# Design review of an antibody Fv against a bacterial HMA domain

The target is a bacterial protein containing a heavy-metal-associated (HMA) domain.

Target sequence: MIEKTFSVEGMSCGHCKAAVEGELGKLPGVERSNADFETGIVEVRYDEGRVGPEDLKGAIEEAGYEVKA

The site is a largely acidic surface formed by helices and adjoining loops. The binder is an antibody Fv with a heavy chain (HC) and a light chain (LC).

Starting design: VH: QVQLQESGPGLVKPSETLSLTCTVSGGSINFYYRAWGWIRQPPGKGLEWIGSIIEGGRTLYNPSLKSRVTISVDTSKNQFSLKMNSMTAADTAVYYCARARRRKIKSLGIPFISKFLYWGQGTLVTVSS VL: QSALTQPPSVSGAPGQRVAISCTGSSAVFAAGVGVHWYQQLPRTAPKLLIYGNSKRPSGVPDRFSGSQSGTSASLVITGLQPEDEADYFCQSFDINLLAAVFGTGTKVTVL

This is the structural model for those sequences.
């Protein structure tokens, strides 16, 4: 298990949090996530043997938000 | 660094089947928010999407080509392939494999192919007697 | 049949502004789909230049910008440079045909 954080644009409400966390939860190997719309930080704990950072970024972008460096 | 490389014959006779393979390196083929596809470009002309494979073994095809195109994947070899039947001179083109973002439209769940970020270098296929 | 129509060519002197239009039916401009743009230098694969109507990938200069309104999208190049001489293609998705669609292509010539 590893933890990674993403800086994310455009999250401004609780629906944003639910959308991002819901999409991340669809990926195998994601144990938990927290989308903090006040800071724009998304934290993910995941099994790096099953999913990678590009997959996590894909989930955040599918929820409708842009991942920044 | 994901890289894609086309391989296959550069010359195909009319009426025969084209078979191309795309080998993926620097990452594994998966279908999380992505699609794997083929695009072609006749010399001096524009780009034409042929088709893409997405999650669940589902393929989306250009309607004008779908009757003679098959796209498949072999994850154990980290490759995906194009077969195109009944080749004619009009099918002479550079063939690219590419990886796209696969997205879905709202709550309806309709999949669509978005940006193509990773492209192979392309391989010229000439259809000639 | 589904098409994204672009002018065949546009030209400008170094330092000038050029714009490339990309027009099509409402099916290729459905909300949430987005228009993407590719630059293709001679004998090379296309390279993603703009995505999601207006976003630039890392490494693309800010003199490239994109927009979309109604059934039209536009790529704008400001401060035109000799290395911008290339073919440019827009791309979207037709939600009725479930097909990716590339524009007809525009050759940019730097005078």
């Amino acid at each position: 298990m590893i933890e990674k954080t993403f800086s994310v644009e455009g999250m401004s409400c609780g629906h944003c949090k639910a959308a991002v966390e819901g999409e991340l939860g669809k990926l195998p190997g994601v144990e938990r996530s927290n989308a903090d719309f006040e800071t724009g930080i998304v934290e993910v704990r995941y099994d790096e043997g099953r999913v990678g950072p590009e997959d996590l970024k894909g989930a955040i972008e599918e929820a409708g938000y842009e991942v920044k460096a | 660094q994901v890289q894609l490389q086309e391989s296959g014959p550069g010359l195909v006779k009319p009426s025969e089947t084209l078979s191309l393979t795309c080998t993926v390196s620097g990452g594994s083929i998966n279908f999380y928010y992505r699609a794997w596809g083929w695009i072609r470009q006749p010399p001096g002309k524009g780009l034409e999407w042929i088709g893409s494979i997405i999650e669940g073994g589902r393929t989306l095809y250009n309607p004008s080509l779908k009757s003679r195109v098959t796209i498949s994947v072999d994850t154990s070899k980290n490759q995906f392939s194009l077969k195109m039947n009944s080749m004619t001179a009009a099918d002479t083109a550079v063939y690219y494999c590419a990886r796209a973002r696969r997205r879905k439209i709202k709550s309806l769940g309709i999949p669509f192919i978005s940006k193509f970020l990773y492209w192979g270098q392309g391989t010229l296929v000439t259809v000639s007697s | 049949q589904s098409a994204l129509t672009q002018p065949p060519s546009v030209s400008g002197a170094p330092g000038q502004r050029v714009a490339i239009s990309c027009t099509g039916s409402s099916a290729v401009f459905a909300a949430g789909v987005g228009v993407h743009w590719y630059q293709q230098l001679p004998r090379t694969a296309p390279k993603l230049l703009i995505y999601g109507n207006s976003k630039r990938p890392s490494g693309v200069p800010d003199r490239f910008s994109g927009s979309q309104s109604g059934t039209s999208a536009s790529l704008v190049i400001t401060g035109l440079q000799p290395e911008d001489e290339a073919d440019y293609f827009c791309q979207s998705f037709d939600i009725n045909l479930l097909a990716a669609v590339f524009g007809t292509g525009t050759k940019v010539t730097v005078l």

Binder residues carry an HC or LC prefix, and unprefixed residues belong to the target. Numbering is sequential along each chain. At the site, the carboxylates of E23, E54, D55, E61, E62 and E66 lie around or near an uncharged patch made of L27, P28, V51, G58 and A59.

None of these binders has been made or assayed, so all structures and binding effects are predictions. Each step modifies the current lead, meaning the best design so far, and is compared with it.

1. HC R101Q, in CDR-H3, is predicted to improve binding and is carried forward. The arginine lies against G58 and E61 and forms a salt bridge with E61, whereas the glutamine simply hydrogen-bonds to E61. Nearby, HC R103 gains a hydrogen bond to the E61 backbone and a salt bridge with E62. A shorter, neutral side chain may let this very basic loop settle so that its neighbor can engage.

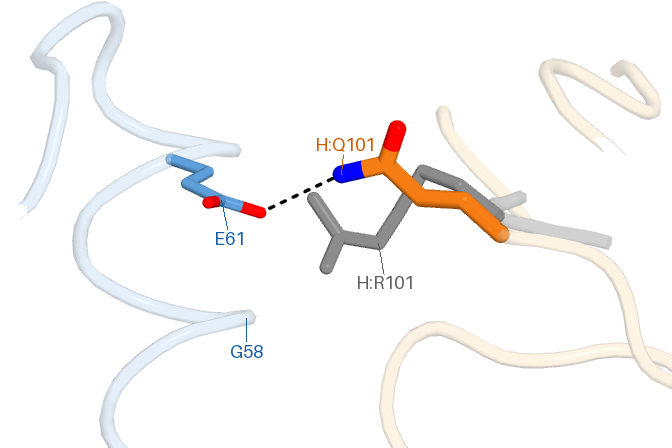
HC R101Q is shown with target G58 and E61, with the old side chain in gray, the new one in orange and target residues in blue. Each close-up shows one of several predicted models, with close polar atoms joined by dashes; only those that persist from model to model count as bonds in the text.

2. HC Y33H, in CDR-H1, is predicted to impair binding severely. The tyrosine rests against E23, L27, G58, A59 and E62 and hydrogen-bonds to the side chain and backbone of E23. The variant cannot be placed reliably on the target, so its contacts are unknown. Histidine is smaller and more polar, and probably cannot cover the patch while reaching E23.

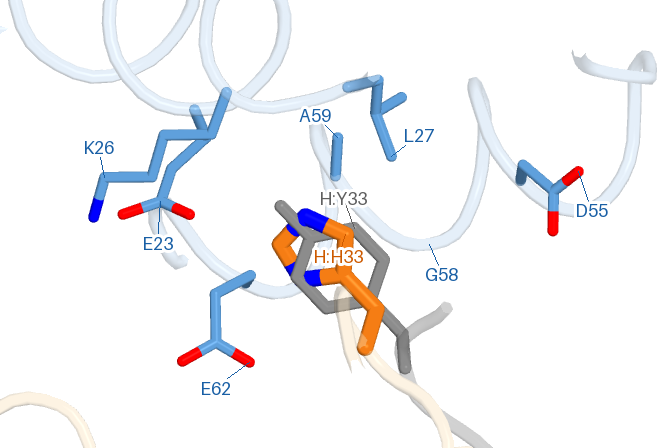
HC Y33H is shown with target E23, K26, L27, D55, G58, A59 and E62.

3. The pair HC Y32R + HC Y33K is predicted to impair binding greatly. In the current lead, HC Y32 covers L27, P28, V51 and D55, extending the surface buried by HC Y33. No dependable bound structure emerges for the variant. Positive charges might seem to suit an acidic target, but these rings sit largely on uncharged residues, where flexible, charged side chains are likely poor substitutes.

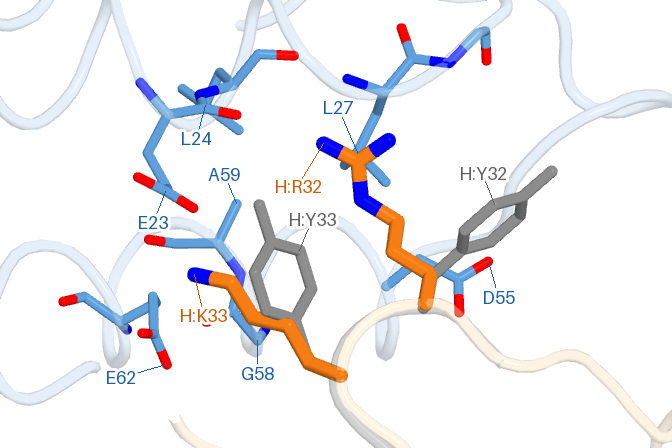
HC Y32R + HC Y33K is laid onto the earlier design's pose, with target E23, L24, L27, P28, D55, G58, A59 and E62.

4. In CDR-H3, HC R103S is predicted to impair binding sharply. The arginine supplies the E61 backbone hydrogen bond and E62 salt bridge that appear in step 1. The variant's placement is uncertain, but serine has no charge and is probably too short to replace these interactions.

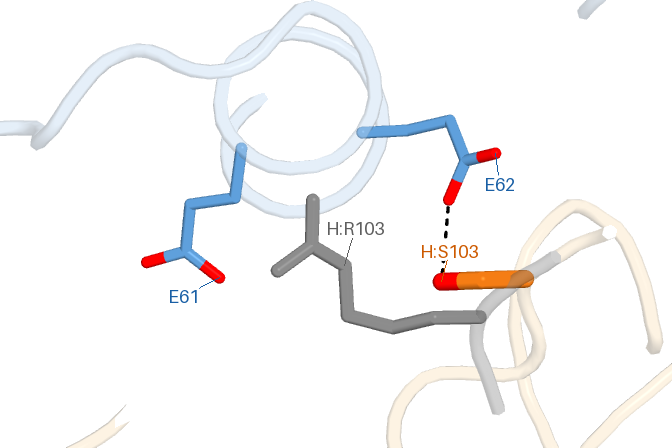
HC R103S is shown with target E61 and E62.

5. HC R102Y is predicted to impair binding by a wide margin. This CDR-H3 arginine only grazes E62, and the tyrosine variant has no well-defined binding mode, so direct contacts do not explain the loss. Loop shape or long-range attraction to the acidic surface may be involved.

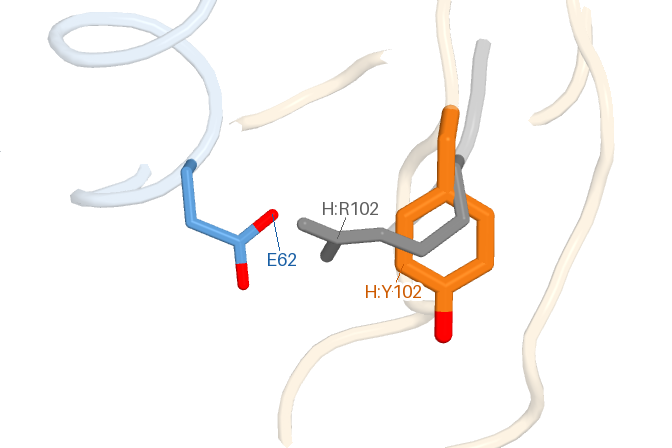
HC R102Y is shown with target E62.

6. Together, HC R102Y + LC Y51R are predicted to impair binding severely. LC Y51, a framework residue, leans on E66 and hydrogen-bonds to it. An arginine could in principle pair with that glutamate, but the modelled complex is too uncertain to tell. Since HC R102Y is already damaging alone, this step shows only that LC Y51R does not rescue it.

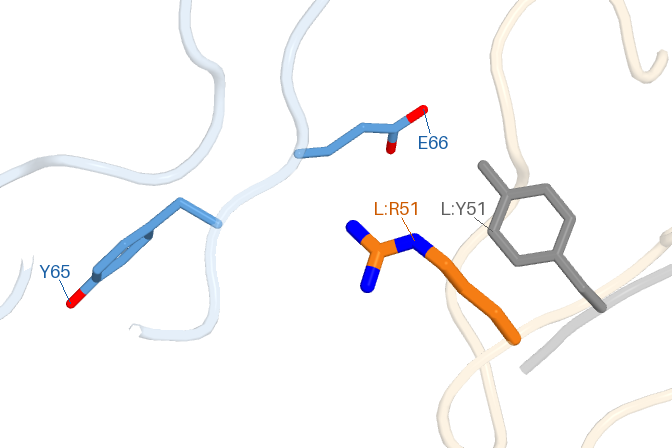
LC Y51R is shown with target Y65 and E66.

7. HC N30D + HC Y32T, both in CDR-H1, are predicted to impair binding greatly. HC N30 hydrogen-bonds to D55, and an aspartate would put a negative charge beside that carboxylate. Threonine offers much less surface than tyrosine to L27, P28 and V51. Either replacement could be responsible, and there is no trustworthy structure of the variant to consult.

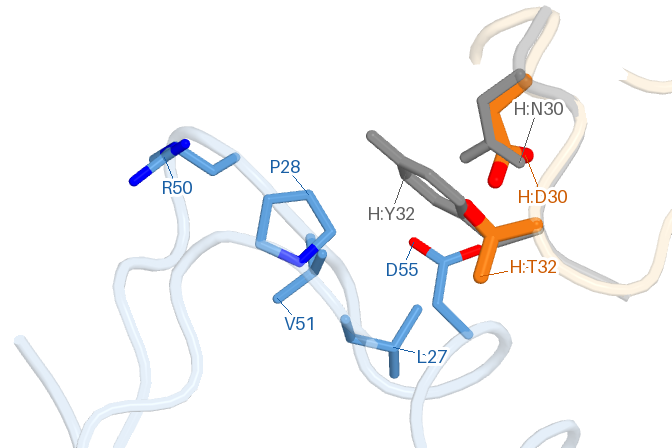
HC N30D + HC Y32T is laid onto the earlier design's pose, with target L27, P28, R50, V51 and D55.

8. The CDR-H1 replacement HC R34S is predicted to impair binding. The arginine forms a salt bridge with D55, which serine hardly reaches. HC R99 switches its salt bridge from E54 to D55, and HC Y32 loses contact with D55. This suggests that the adjacent acids E54 and D55 are best served by a positive partner each.

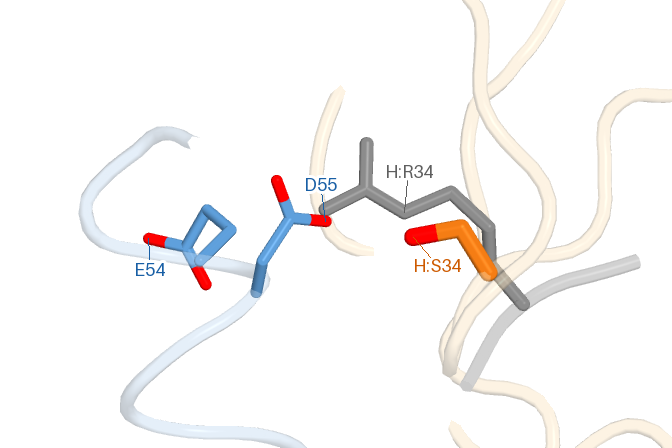
HC R34S is shown with target E54 and D55.

9. Combining HC Y33W + HC Y118F is predicted to impair binding strongly. Both replacements keep an aromatic ring but remove a hydroxyl, at positions that hydrogen-bond to E23 (HC Y33) and E54 (HC Y118, in CDR-H3). Tryptophan may also be too bulky for the space between the helices. The variant's contacts cannot be assigned with confidence, and the effects cannot be separated.

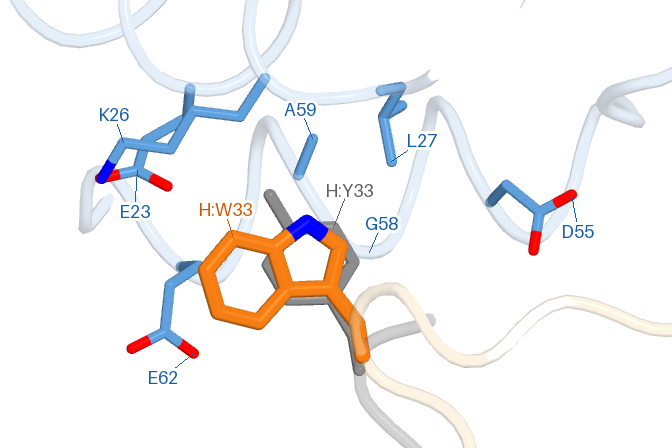
HC Y33W is shown with target E23, K26, L27, D55, G58, A59 and E62.

10. HC Y32R + HC R103Q is predicted to impair binding heavily. It removes both the ring over L27, P28 and V51 and the charge that pairs with E62, and no reliable complex results. The outcome agrees with steps 3 and 4, although neither of these replacements is tried alone.

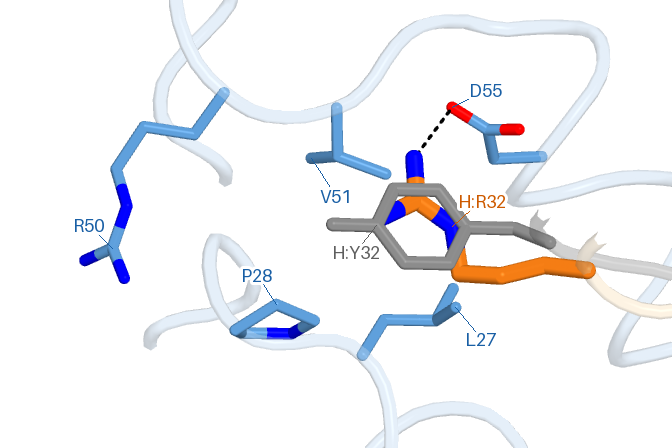
HC Y32R is shown with target L27, P28, R50, V51 and D55.

11. The combination HC R34N + LC K55R is predicted to impair binding severely. Asparagine reduces the D55 salt bridge to a hydrogen bond. As in step 8, HC R99 leaves E54 for D55 and HC Y32 loses D55, while HC R103 now gives up its E62 salt bridge and rests against E61. In CDR-L2, LC R55 keeps the lysine's salt bridge with E66, lies against that residue and also pairs with E9. The heavy-chain losses appear to outweigh these added contacts.

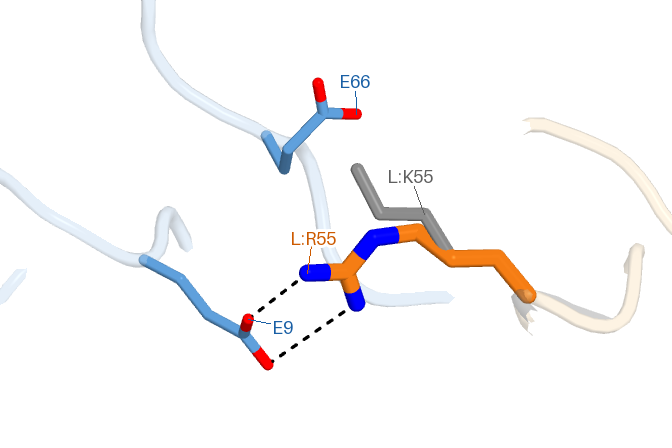
LC K55R is shown with target E9 and E66, with the old binder laid onto the new pose.

12. HC R34K + LC K55R is predicted to improve binding, and both replacements join HC R101Q in the current lead. Lysine preserves the D55 salt bridge, and LC R55 again engages E9 and E66, probably because its broad guanidinium group can span both carboxylates. This design differs from that of step 11 only at HC position 34, which argues for a positive charge there. The gain plausibly comes from LC R55, but neither replacement is tested alone.

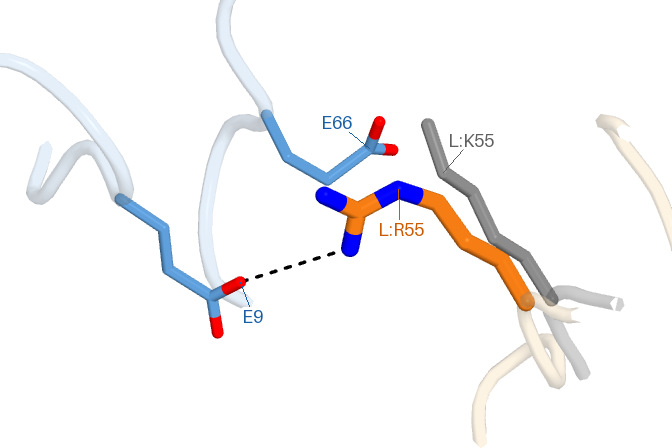
LC K55R is shown with target E9 and E66.

13. With HC Y32F, predicted binding is essentially unchanged, and the current lead keeps its tyrosine. Phenylalanine still covers L27, P28 and D55, though it no longer meets V51. The ring seems to do the work here, with little help from the hydroxyl.

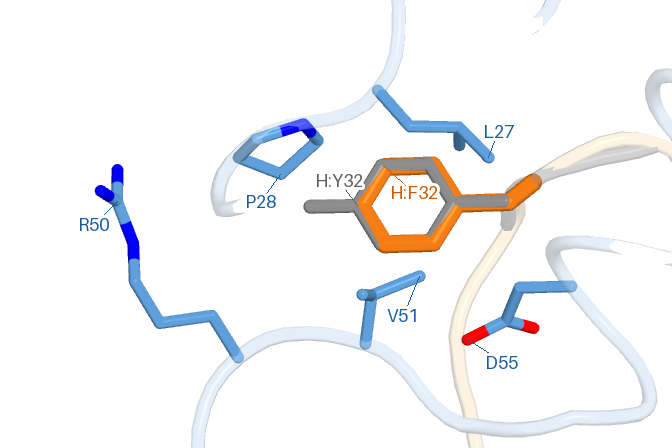
HC Y32F is shown with target L27, P28, R50, V51 and D55.

14. Introducing HC N30S + HC R99S is predicted to impair binding greatly. HC S30 retains the hydrogen bond to D55, whereas HC S99, in CDR-H3, loses the E54 salt bridge and makes no lasting contact with the target. That lost charge pair is the likelier cause, though the step does not isolate it.

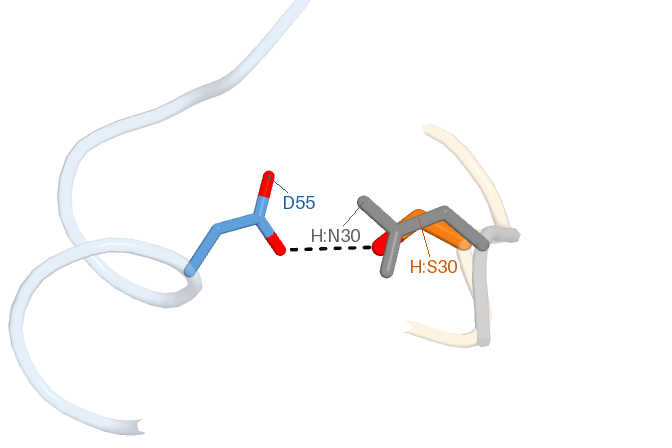
HC N30S is shown with target D55.

15. HC Y33F is predicted to impair binding. The ring stays against L27, G58, A59 and E62, but all contact with E23 disappears, including the hydrogen bonds. In contrast to step 13, the hydroxyl removed here has a polar partner, which probably explains why the same replacement has a cost.

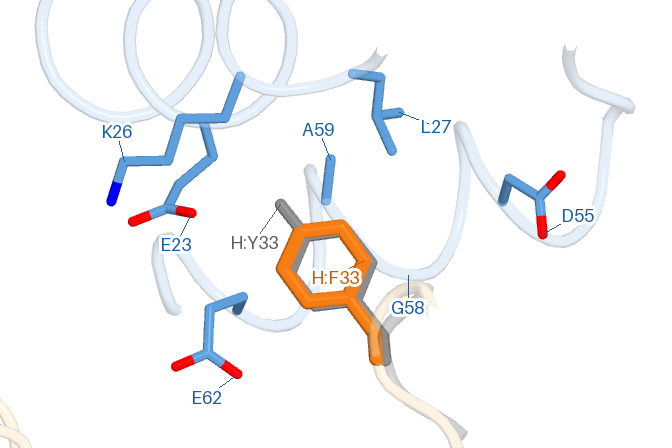
HC Y33F is shown with target E23, K26, L27, D55, G58, A59 and E62.

16. The pair HC Y32L + LC S58M is predicted to impair binding. Leucine touches L27, P28 and D55 but misses V51, and HC Y33 loses its hydrogen bond to the E23 backbone. LC position 58, in CDR-L2, has no consistent target contact before or after. Since phenylalanine meets the same residues as leucine without penalty, a flat ring may support the loop better, although an indirect effect of the methionine is possible.

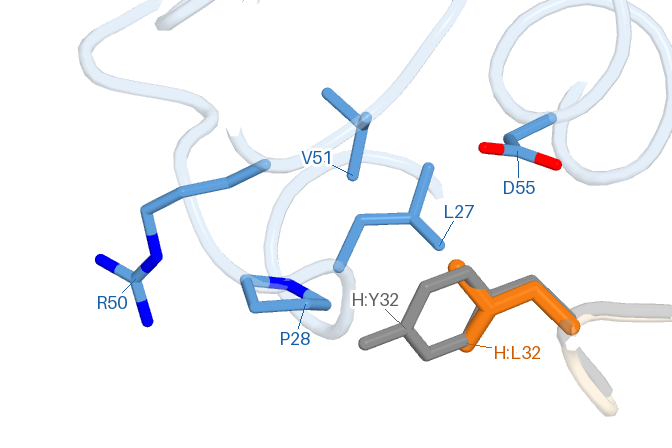
HC Y32L is shown with target L27, P28, R50, V51 and D55.

17. HC Y33V + HC K115E is predicted to impair binding drastically. Valine lacks the ring and hydroxyl with which tyrosine spans from E23 to E62. HC K115, in CDR-H3, only brushes E61, but a glutamate there could be repelled by it. Both explanations are tentative, as the variant finds no convincing position on the target.

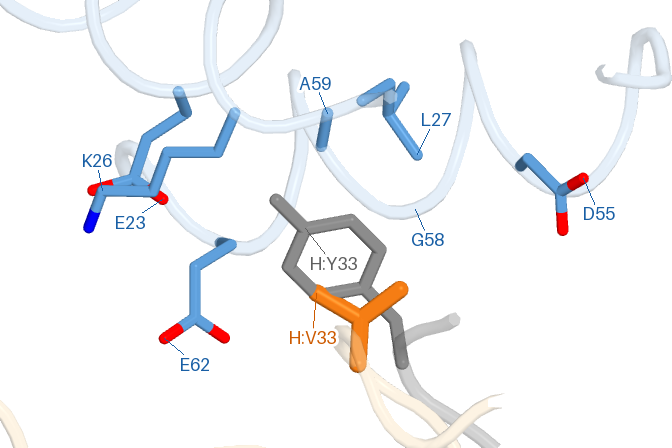
HC Y33V is shown with target E23, K26, L27, D55, G58, A59 and E62.

18. HC K104T, in CDR-H3, is predicted to leave binding about the same and is not adopted. Threonine keeps the lysine's backbone hydrogen bond to E62 and adds a side-chain hydrogen bond. HC R102 takes over the E62 salt bridge from HC R103, and HC Y33 loses its bond to the E23 backbone. The gains and losses may roughly cancel.

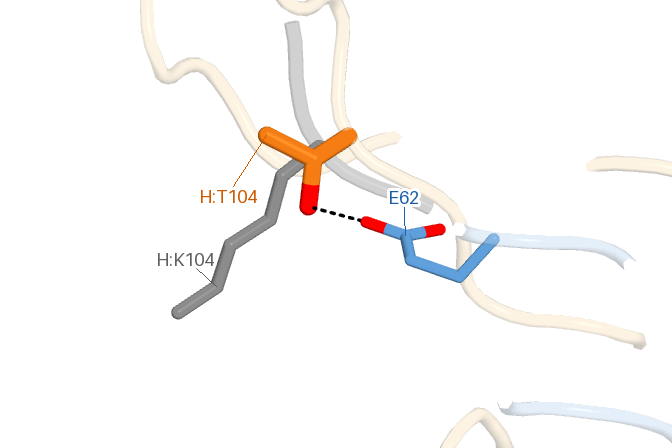
HC K104T is shown with target E62.

The best design overall comes from step 12 and carries HC R34K + HC R101Q + LC K55R. It is predicted to bind far better than the starting design, and its interface is modelled with confidence. That interface also includes a hydrogen bond from HC K106 to the backbone of A63.

Final design: VH: QVQLQESGPGLVKPSETLSLTCTVSGGSINFYYKAWGWIRQPPGKGLEWIGSIIEGGRTLYNPSLKSRVTISVDTSKNQFSLKMNSMTAADTAVYYCARAQRRKIKSLGIPFISKFLYWGQGTLVTVSS VL: QSALTQPPSVSGAPGQRVAISCTGSSAVFAAGVGVHWYQQLPRTAPKLLIYGNSRRPSGVPDRFSGSQSGTSASLVITGLQPEDEADYFCQSFDINLLAAVFGTGTKVTVL

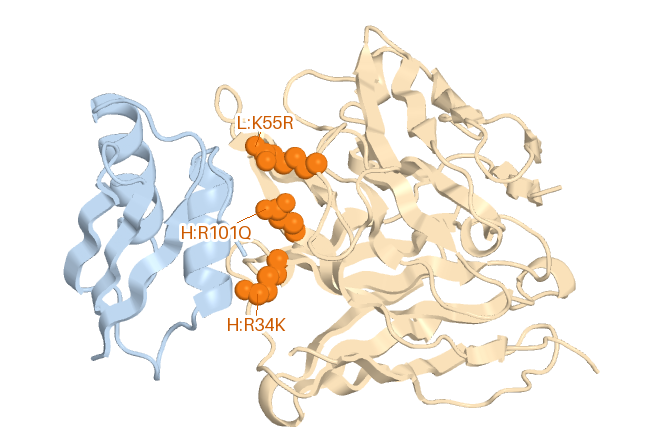
The final complex is shown with the target in pale blue, the binder in pale orange and the side chains that differ from the start as orange spheres.

For this target, the predictions favor aromatic rings on the uncharged patch and positive partners for the surrounding acids. HC position 33 prefers tyrosine, which covers the patch and hydrogen-bonds to E23, while HC position 32 accepts tyrosine or phenylalanine. The favored charge pairs are lysine or arginine at HC position 34 with D55, HC R99 with E54, HC R103 with E62, and LC R55 with E9 and E66. Charge is not needed everywhere: glutamine is preferred to arginine at HC position 101, and threonine serves as well as lysine at HC position 104.

The predictions argue against replacing HC Y33, putting short neutral residues at HC positions 34 or 103, or exchanging HC R102 for tyrosine despite its slight contact. On the weaker evidence of paired replacements, they also discourage non-aromatic residues at HC position 32, the loss of HC R99, and new acidic side chains near D55 or E61.